The starting design is a 64-residue helical minibinder, modelled against a thioredoxin domain-containing protein from Bacteroidota.

Target: MKRLAFILLLMVSGFACTQAQTMPETIAPFKILTTKDQNLTPADLPKNKPVVLIYFAPDCPHCQKLIRELKPDMDKLKKFEVVMITFTDIRMVKTFENDYGLDKYPNFILGTEGYTYTVQRYYQLKHTPFVAIYGKNGQLQQYFDKAPEGKDVIAALKKV

Starting design: QLSEEQMEEYMYLRYVYYVYRRRGKAPEEDAERFLKFYRALAAAVPEALPEKFFEYFRLIERQQ

The two are predicted to dock like this:
Amino acid sequence: MKRLAFILLLMVSGFACTQAQTMPETIAPFKILTTKDQNLTPADLPKNKPVVLIYFAPDCPHCQKLIRELKPDMDKLKKFEVVMITFTDIRMVKTFENDYGLDKYPNFILGTEGYTYTVQRYYQLKHTPFVAIYGKNGQLQQYFDKAPEGKDVIAALKKV
Amino acid sequence: QLSEEQMEEYMYLRYVYYVYRRRGKAPEEDAERFLKFYRALAAAVPEALPEKFFEYFRLIERQQ
């Protein structure tokens, strides 16, 4: 029965296909204009502090929902630098920051990469929000590329 | 593909519409710029404009 051996080989090849979508181990080489009118790169982040990167759009309903769901647990985010990156107009980002009260959390940095799309291409993003969690050593701990709920993000943060 | 200027205009429309949706009204200066940039893009690249921007354009146009 030589066809059963081909099926087993295809099943092994099927496992190999899941490895084709590996996320980069280090944070995107972003260049953003922040809501404080400063240019920021990864080199400007605090050393030896874990990082949460969130790629979003201010008018994305799932992004808005995620932020609303994270708000009750801001104490659990305090040990992280939270970098929120979009591609939209900086005025739109400033409006979002103010409307969601994110300006009162000093560990939150919001900004835009504009039309360079460097971060979108780096992660090969298809959806927003995208969340990536990096440990103190700068290594990827976990990511979410399909509209995560706030509770799932918080659960992942507790393991870092 | 939008030129850099057209992209700037489009992103301004998106910003103004976002403010309208969040607050029920955009500032008058932004509403006037919305009309200006919408007319420019509609003449050059109408296929780039979502229907929701046309609906808002009509709303503020009627209030002139």

The binder lies on the target by its first helix. M7 and E8 rest on target Y115, M11 on F87, and Y12 and Y15 on R91. R14 forms a salt bridge with target D59 and leans on F87 and M92, while Y18 fits against P58, D59, M92 and T95. Binder R22 and R23 both pair with target D99, and R22 also hydrogen-bonds to Y100. From the second helix, R33 comes near the like-charged target R91. All structures and effects on binding here are computed, and none is measured.

Where does the design with Y15→F, V19→I, R23→H and R33→K land relative to the start?

Prediction: Below it. F15 keeps the contacts with target R91 and M92, and I19 meets T95 more fully. However, H23 offers target D99 only a hydrogen bond, and R22 loses its bond to Y100. Weaker polar pairing may outweigh the added packing.

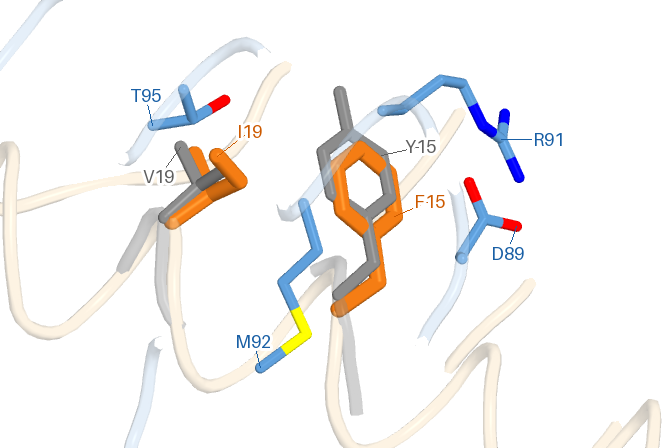
Y15→F and V19→I near target R91, M92 and T95, with old side chains gray, new ones orange and target residues blue. These views use one predicted model apiece and draw its polar contacts as dashes; the description keeps to bonds found in a majority of the models.

Is the version with E8→I, Y15→F, Y18→W and R22→K a better binder than the start?

Prediction: No, a far poorer one. It has no reliable placement on the target. A bulkier ring at 18 may crowd the space between target P58 and T95, though any of the four substitutions could contribute.

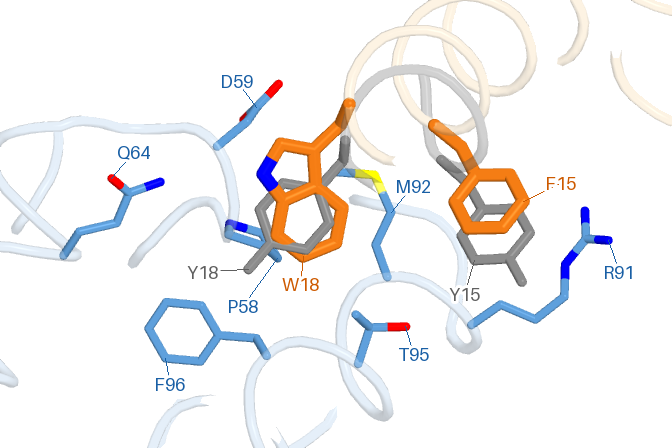
Y18→W and Y15→F near target P58, D59, R91 and M92.

Is binding worse or better with Y18→L and V19→S?

Prediction: Much worse. The model cannot dock this design with confidence. V19 only grazed target T95, so the likelier cost is replacing the broad ring of Y18, which touched four target residues, with a shorter, branched chain.

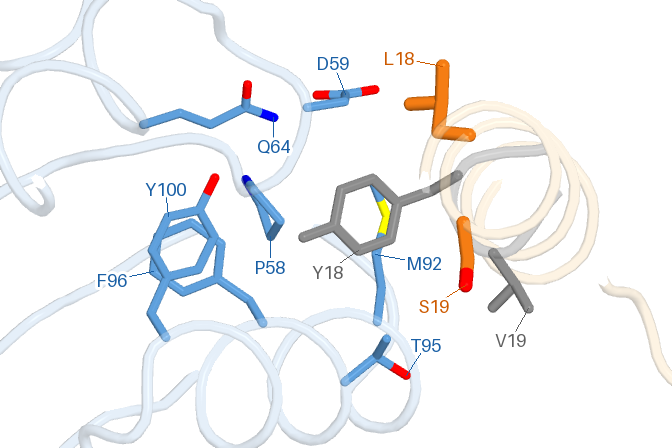
Y18→L and V19→S, overlaid on the earlier pose, near target P58, M92 and T95.

Could M7→Y, R22→I, A42→R and L59→E give the binder a tighter hold?

Prediction: No, a much looser one. Y7 adds packing and a hydrogen bond to target Y117, but I22 cannot pair with D99, and the binder shifts, bringing its D30 to target R91. Binder positions 42 and 59 make no lasting target contact. New contacts evidently need not improve the whole interface.

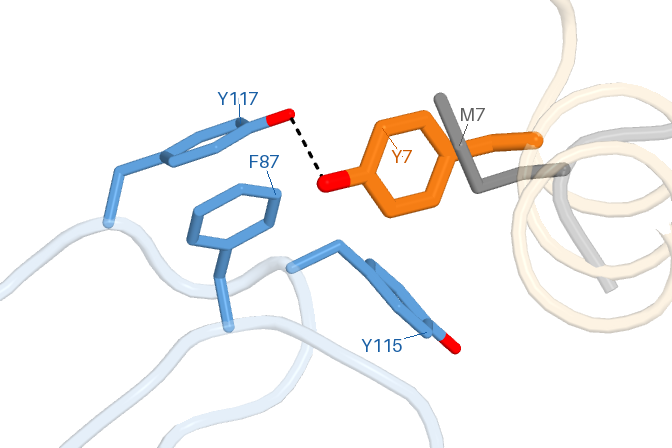
M7→Y near target F87, Y115 and Y117.

Where do Y18→M and R23→K place the design against the best so far?

Prediction: Far below it. K23 preserves the salt bridge to target D99, but M18 keeps none of the tyrosine's contacts. The binder moves, losing its packing on target F87 and that of M7 on Y115. This suggests that the ring at 18 helps seat the whole helix.

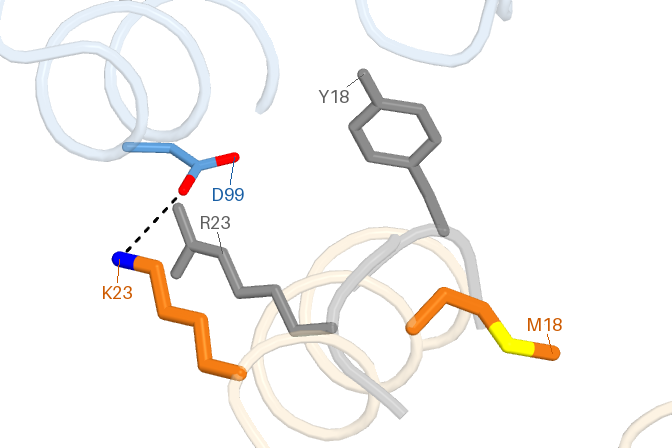
Y18→M and R23→K with target D99, the old binder overlaid on the new pose.

Do E8→D and R14→G make a better binder?

Prediction: No, a poorer one. The shorter D8 scarcely reaches target Y115. Glycine at 14 gives up the salt bridge to target D59 and the packing on F87, and it generally destabilizes helices too.

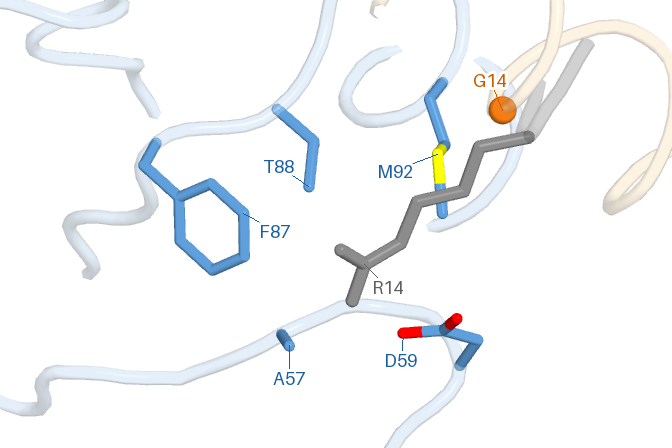
R14→G near target D59, F87 and M92.

Does binding fall or rise with R14→L and R22→Y?

Prediction: It falls sharply. No dependable pose emerges. Leucine has no polar group for target D59, and tyrosine has no charge for D99, so both acids lose a partner at once.

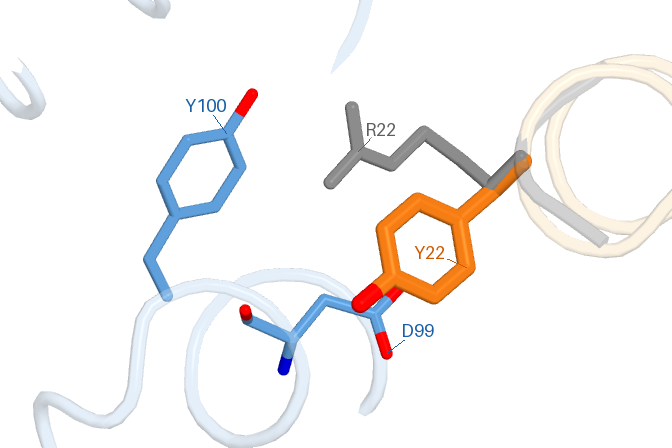
R22→Y, overlaid on the earlier pose, near target D99 and Y100.

Could M7→R, M11→Q, Y18→K and R23→E tighten the grip?

Prediction: No, it loosens greatly. The binder's position becomes uncertain. Three side chains that packed against the target turn polar or charged, and E23 would bring a negative charge toward target D99. Each is a plausible cost.

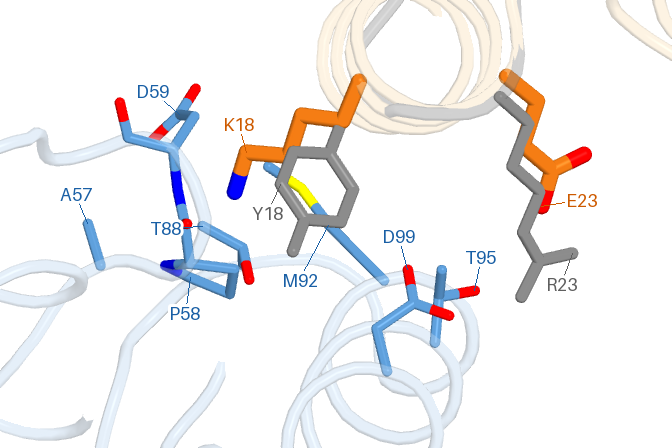
Y18→K and R23→E, overlaid on the earlier pose, near target P58, M92 and D99.

Where does the design with M7→R, Y15→L, V19→N and R22→Y stand?

Prediction: Far below the best design so far. It finds no settled binding mode. Losing the ring that lay on target R91 and M92 may matter, as may putting a charge beside Y115, but the effects cannot be separated.

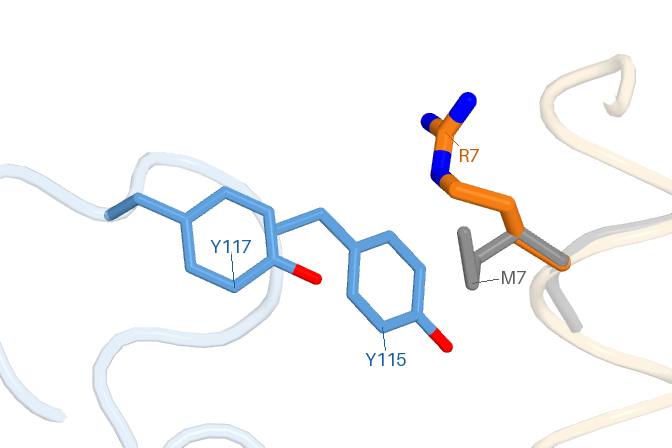
M7→R, overlaid on the earlier pose, near target Y115 and Y117.

Is the version with M7→L and Y12→W a better binder?

Prediction: No, a weaker one. L7 still touches target Y115 and W12 still lies on R91. The only contact lost is between binder E8 and target Y115, which explains little of the drop.

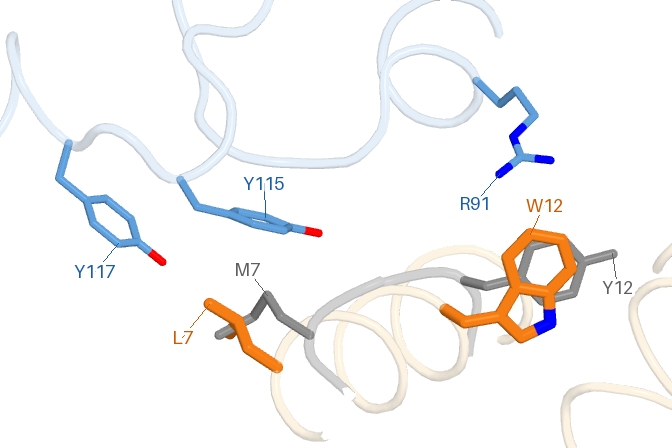
M7→L and Y12→W near target R91, Y115 and Y117.

Is binding worse or better with Y12→F and R14→Y?

Prediction: Better. F12 stays on target R91 without needing a hydroxyl. Y14 trades the salt bridge with target D59 for a hydrogen bond, keeps F87 and M92, and adds packing on D59 and T88. Binder Y15 now also reaches target D89. Tyrosine plausibly suits this spot by covering a nonpolar surface while satisfying the acid beside it, although neither substitution is tested alone. Both carry forward into the new best design so far.

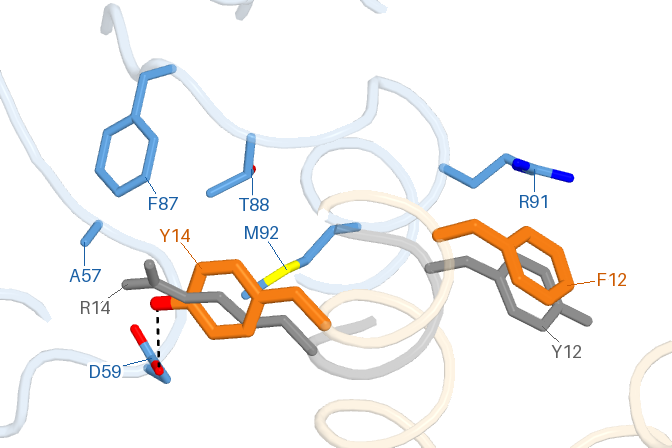
R14→Y and Y12→F near target D59, F87, T88, R91 and M92.

Could E8→M and Y14→F strengthen the hold of this new design?

Prediction: No, they weaken it greatly. The complex cannot be modelled with confidence. In the best design so far, E8 hydrogen-bonds to target Y115 and Y14 to D59, and neither replacement can do the same. The hydroxyl at 14 may therefore matter alongside the ring.

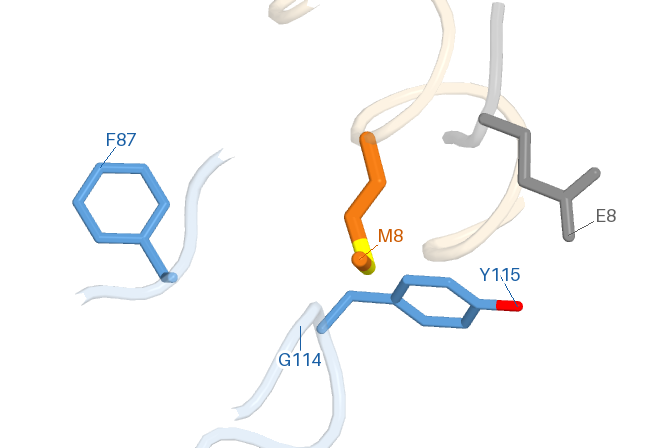
E8→M, overlaid on the earlier pose, near target F87, G114 and Y115.

Where do E4→F, M7→W, M11→Y and Y15→W leave the design?

Prediction: Far below the best design so far. Its placement is unreliable. All four positions already touch the target, at Y115, F87 or around R91, so larger aromatic side chains may overfill the interface.

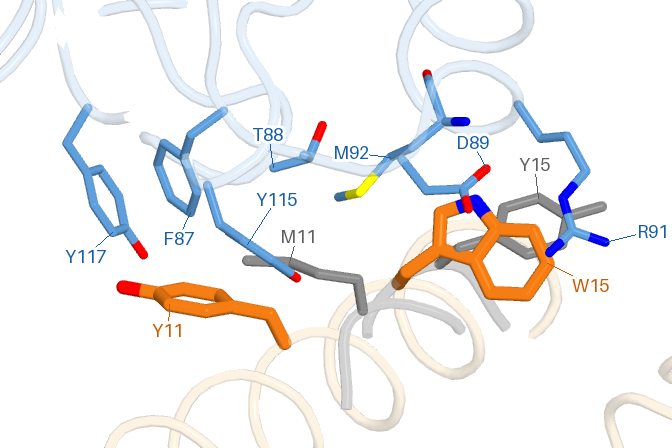
Y15→W and M11→Y near target F87, D89, R91 and Y115.

Do Y14→N, Y15→E, Y18→W and R23→L yield a better binder?

Prediction: No, a far poorer one. No convincing pose remains. All three tyrosines around target M92 are replaced, E15 would sit near the acidic D89, and L23 cannot pair with D99.

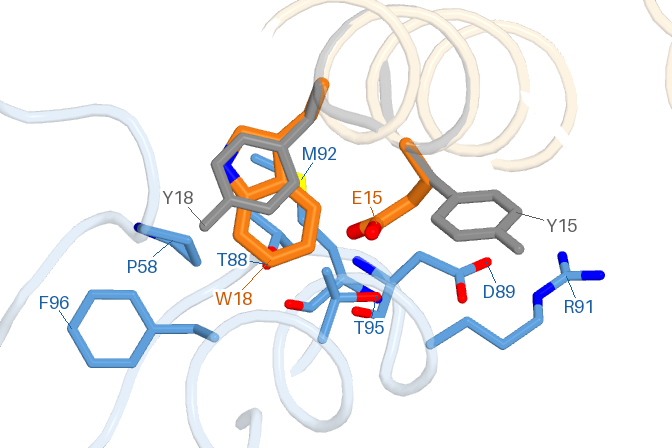
Y18→W and Y15→E, overlaid on the earlier pose, near target P58, D89, R91 and M92.

Does binding suffer or improve with M11→L, Y15→V, V19→I and R23→W?

Prediction: It suffers badly. The model is unsure where the binder sits. Valine is probably too short to span target D89, R91 and M92 as Y15 does, and W23 removes a salt bridge to D99. Nonpolar character alone seems insufficient.

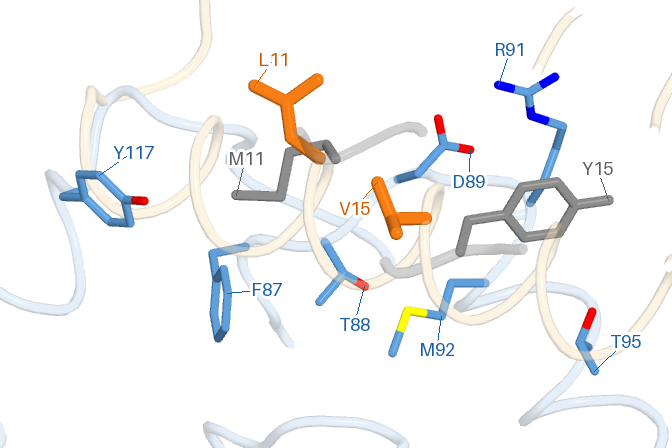
Y15→V and M11→L, overlaid on the earlier pose, near target F87, D89, R91 and M92.

Could E9→K, R22→Q, E32→R and R33→Q give a tighter hold?

Prediction: Yes, a tighter one. Q22 gives up its salt bridge and only brushes target Q64, D99 and Y100, while R23 still pairs with D99. Q33 removes a positive charge near target R91, which may ease repulsion, though K33 also lost that contact in a design that fared worse. K9 and R32 make no lasting target contact, so the cause of the gain is uncertain. All four substitutions are kept.

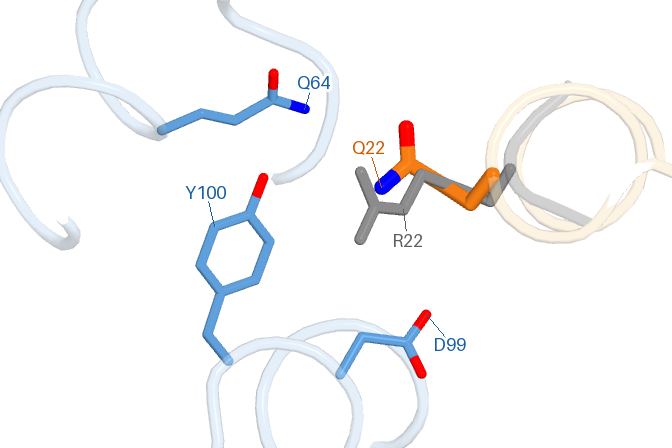
R22→Q near target Q64, D99 and Y100.

This design is the best overall. It carries E9→K, Y12→F, R14→Y, R22→Q, E32→R and R33→Q, has a confidently modelled interface, and is predicted to bind far better than the start.

Final design: QLSEEQMEKYMFLYYVYYVYRQRGKAPEEDARQFLKFYRALAAAVPEALPEKFFEYFRLIERQQ

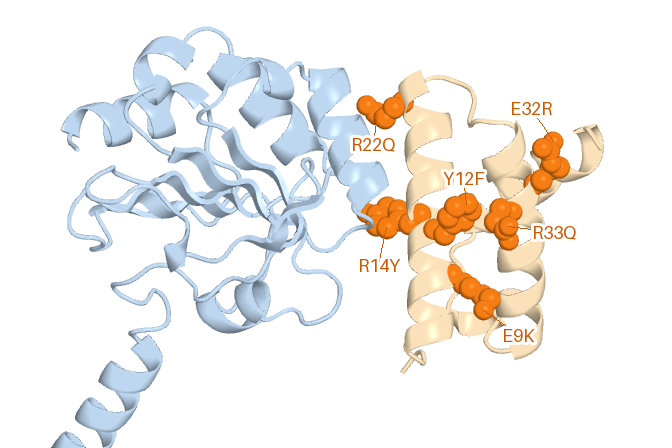
The final complex, with the target pale blue, the binder pale orange and side chains that differ from the start as orange spheres.

For this target, the predictions favor a helix with three tyrosines gathered around target M92. Binder Y14 covers F87 and T88 and hydrogen-bonds to D59, Y15 spans D89 and R91, and Y18 lies against P58, D59 and T95. Every design that replaces Y18 fares far worse, and none that replaces Y15 improves. On one side, the methionines at 7 and 11 cover target Y115 and F87, and F12 rests on R91. On the other, R23 pairs with target D99, while position 22 can do without a charge and accepts glutamine.

The predictions argue against shrinking or enlarging the central tyrosines, leaving target D59 without a hydrogen-bond donor, crowding the Y115 end with large rings, and placing an acid opposite D99. Because every design changes several residues together, these preferences are inferred from combinations.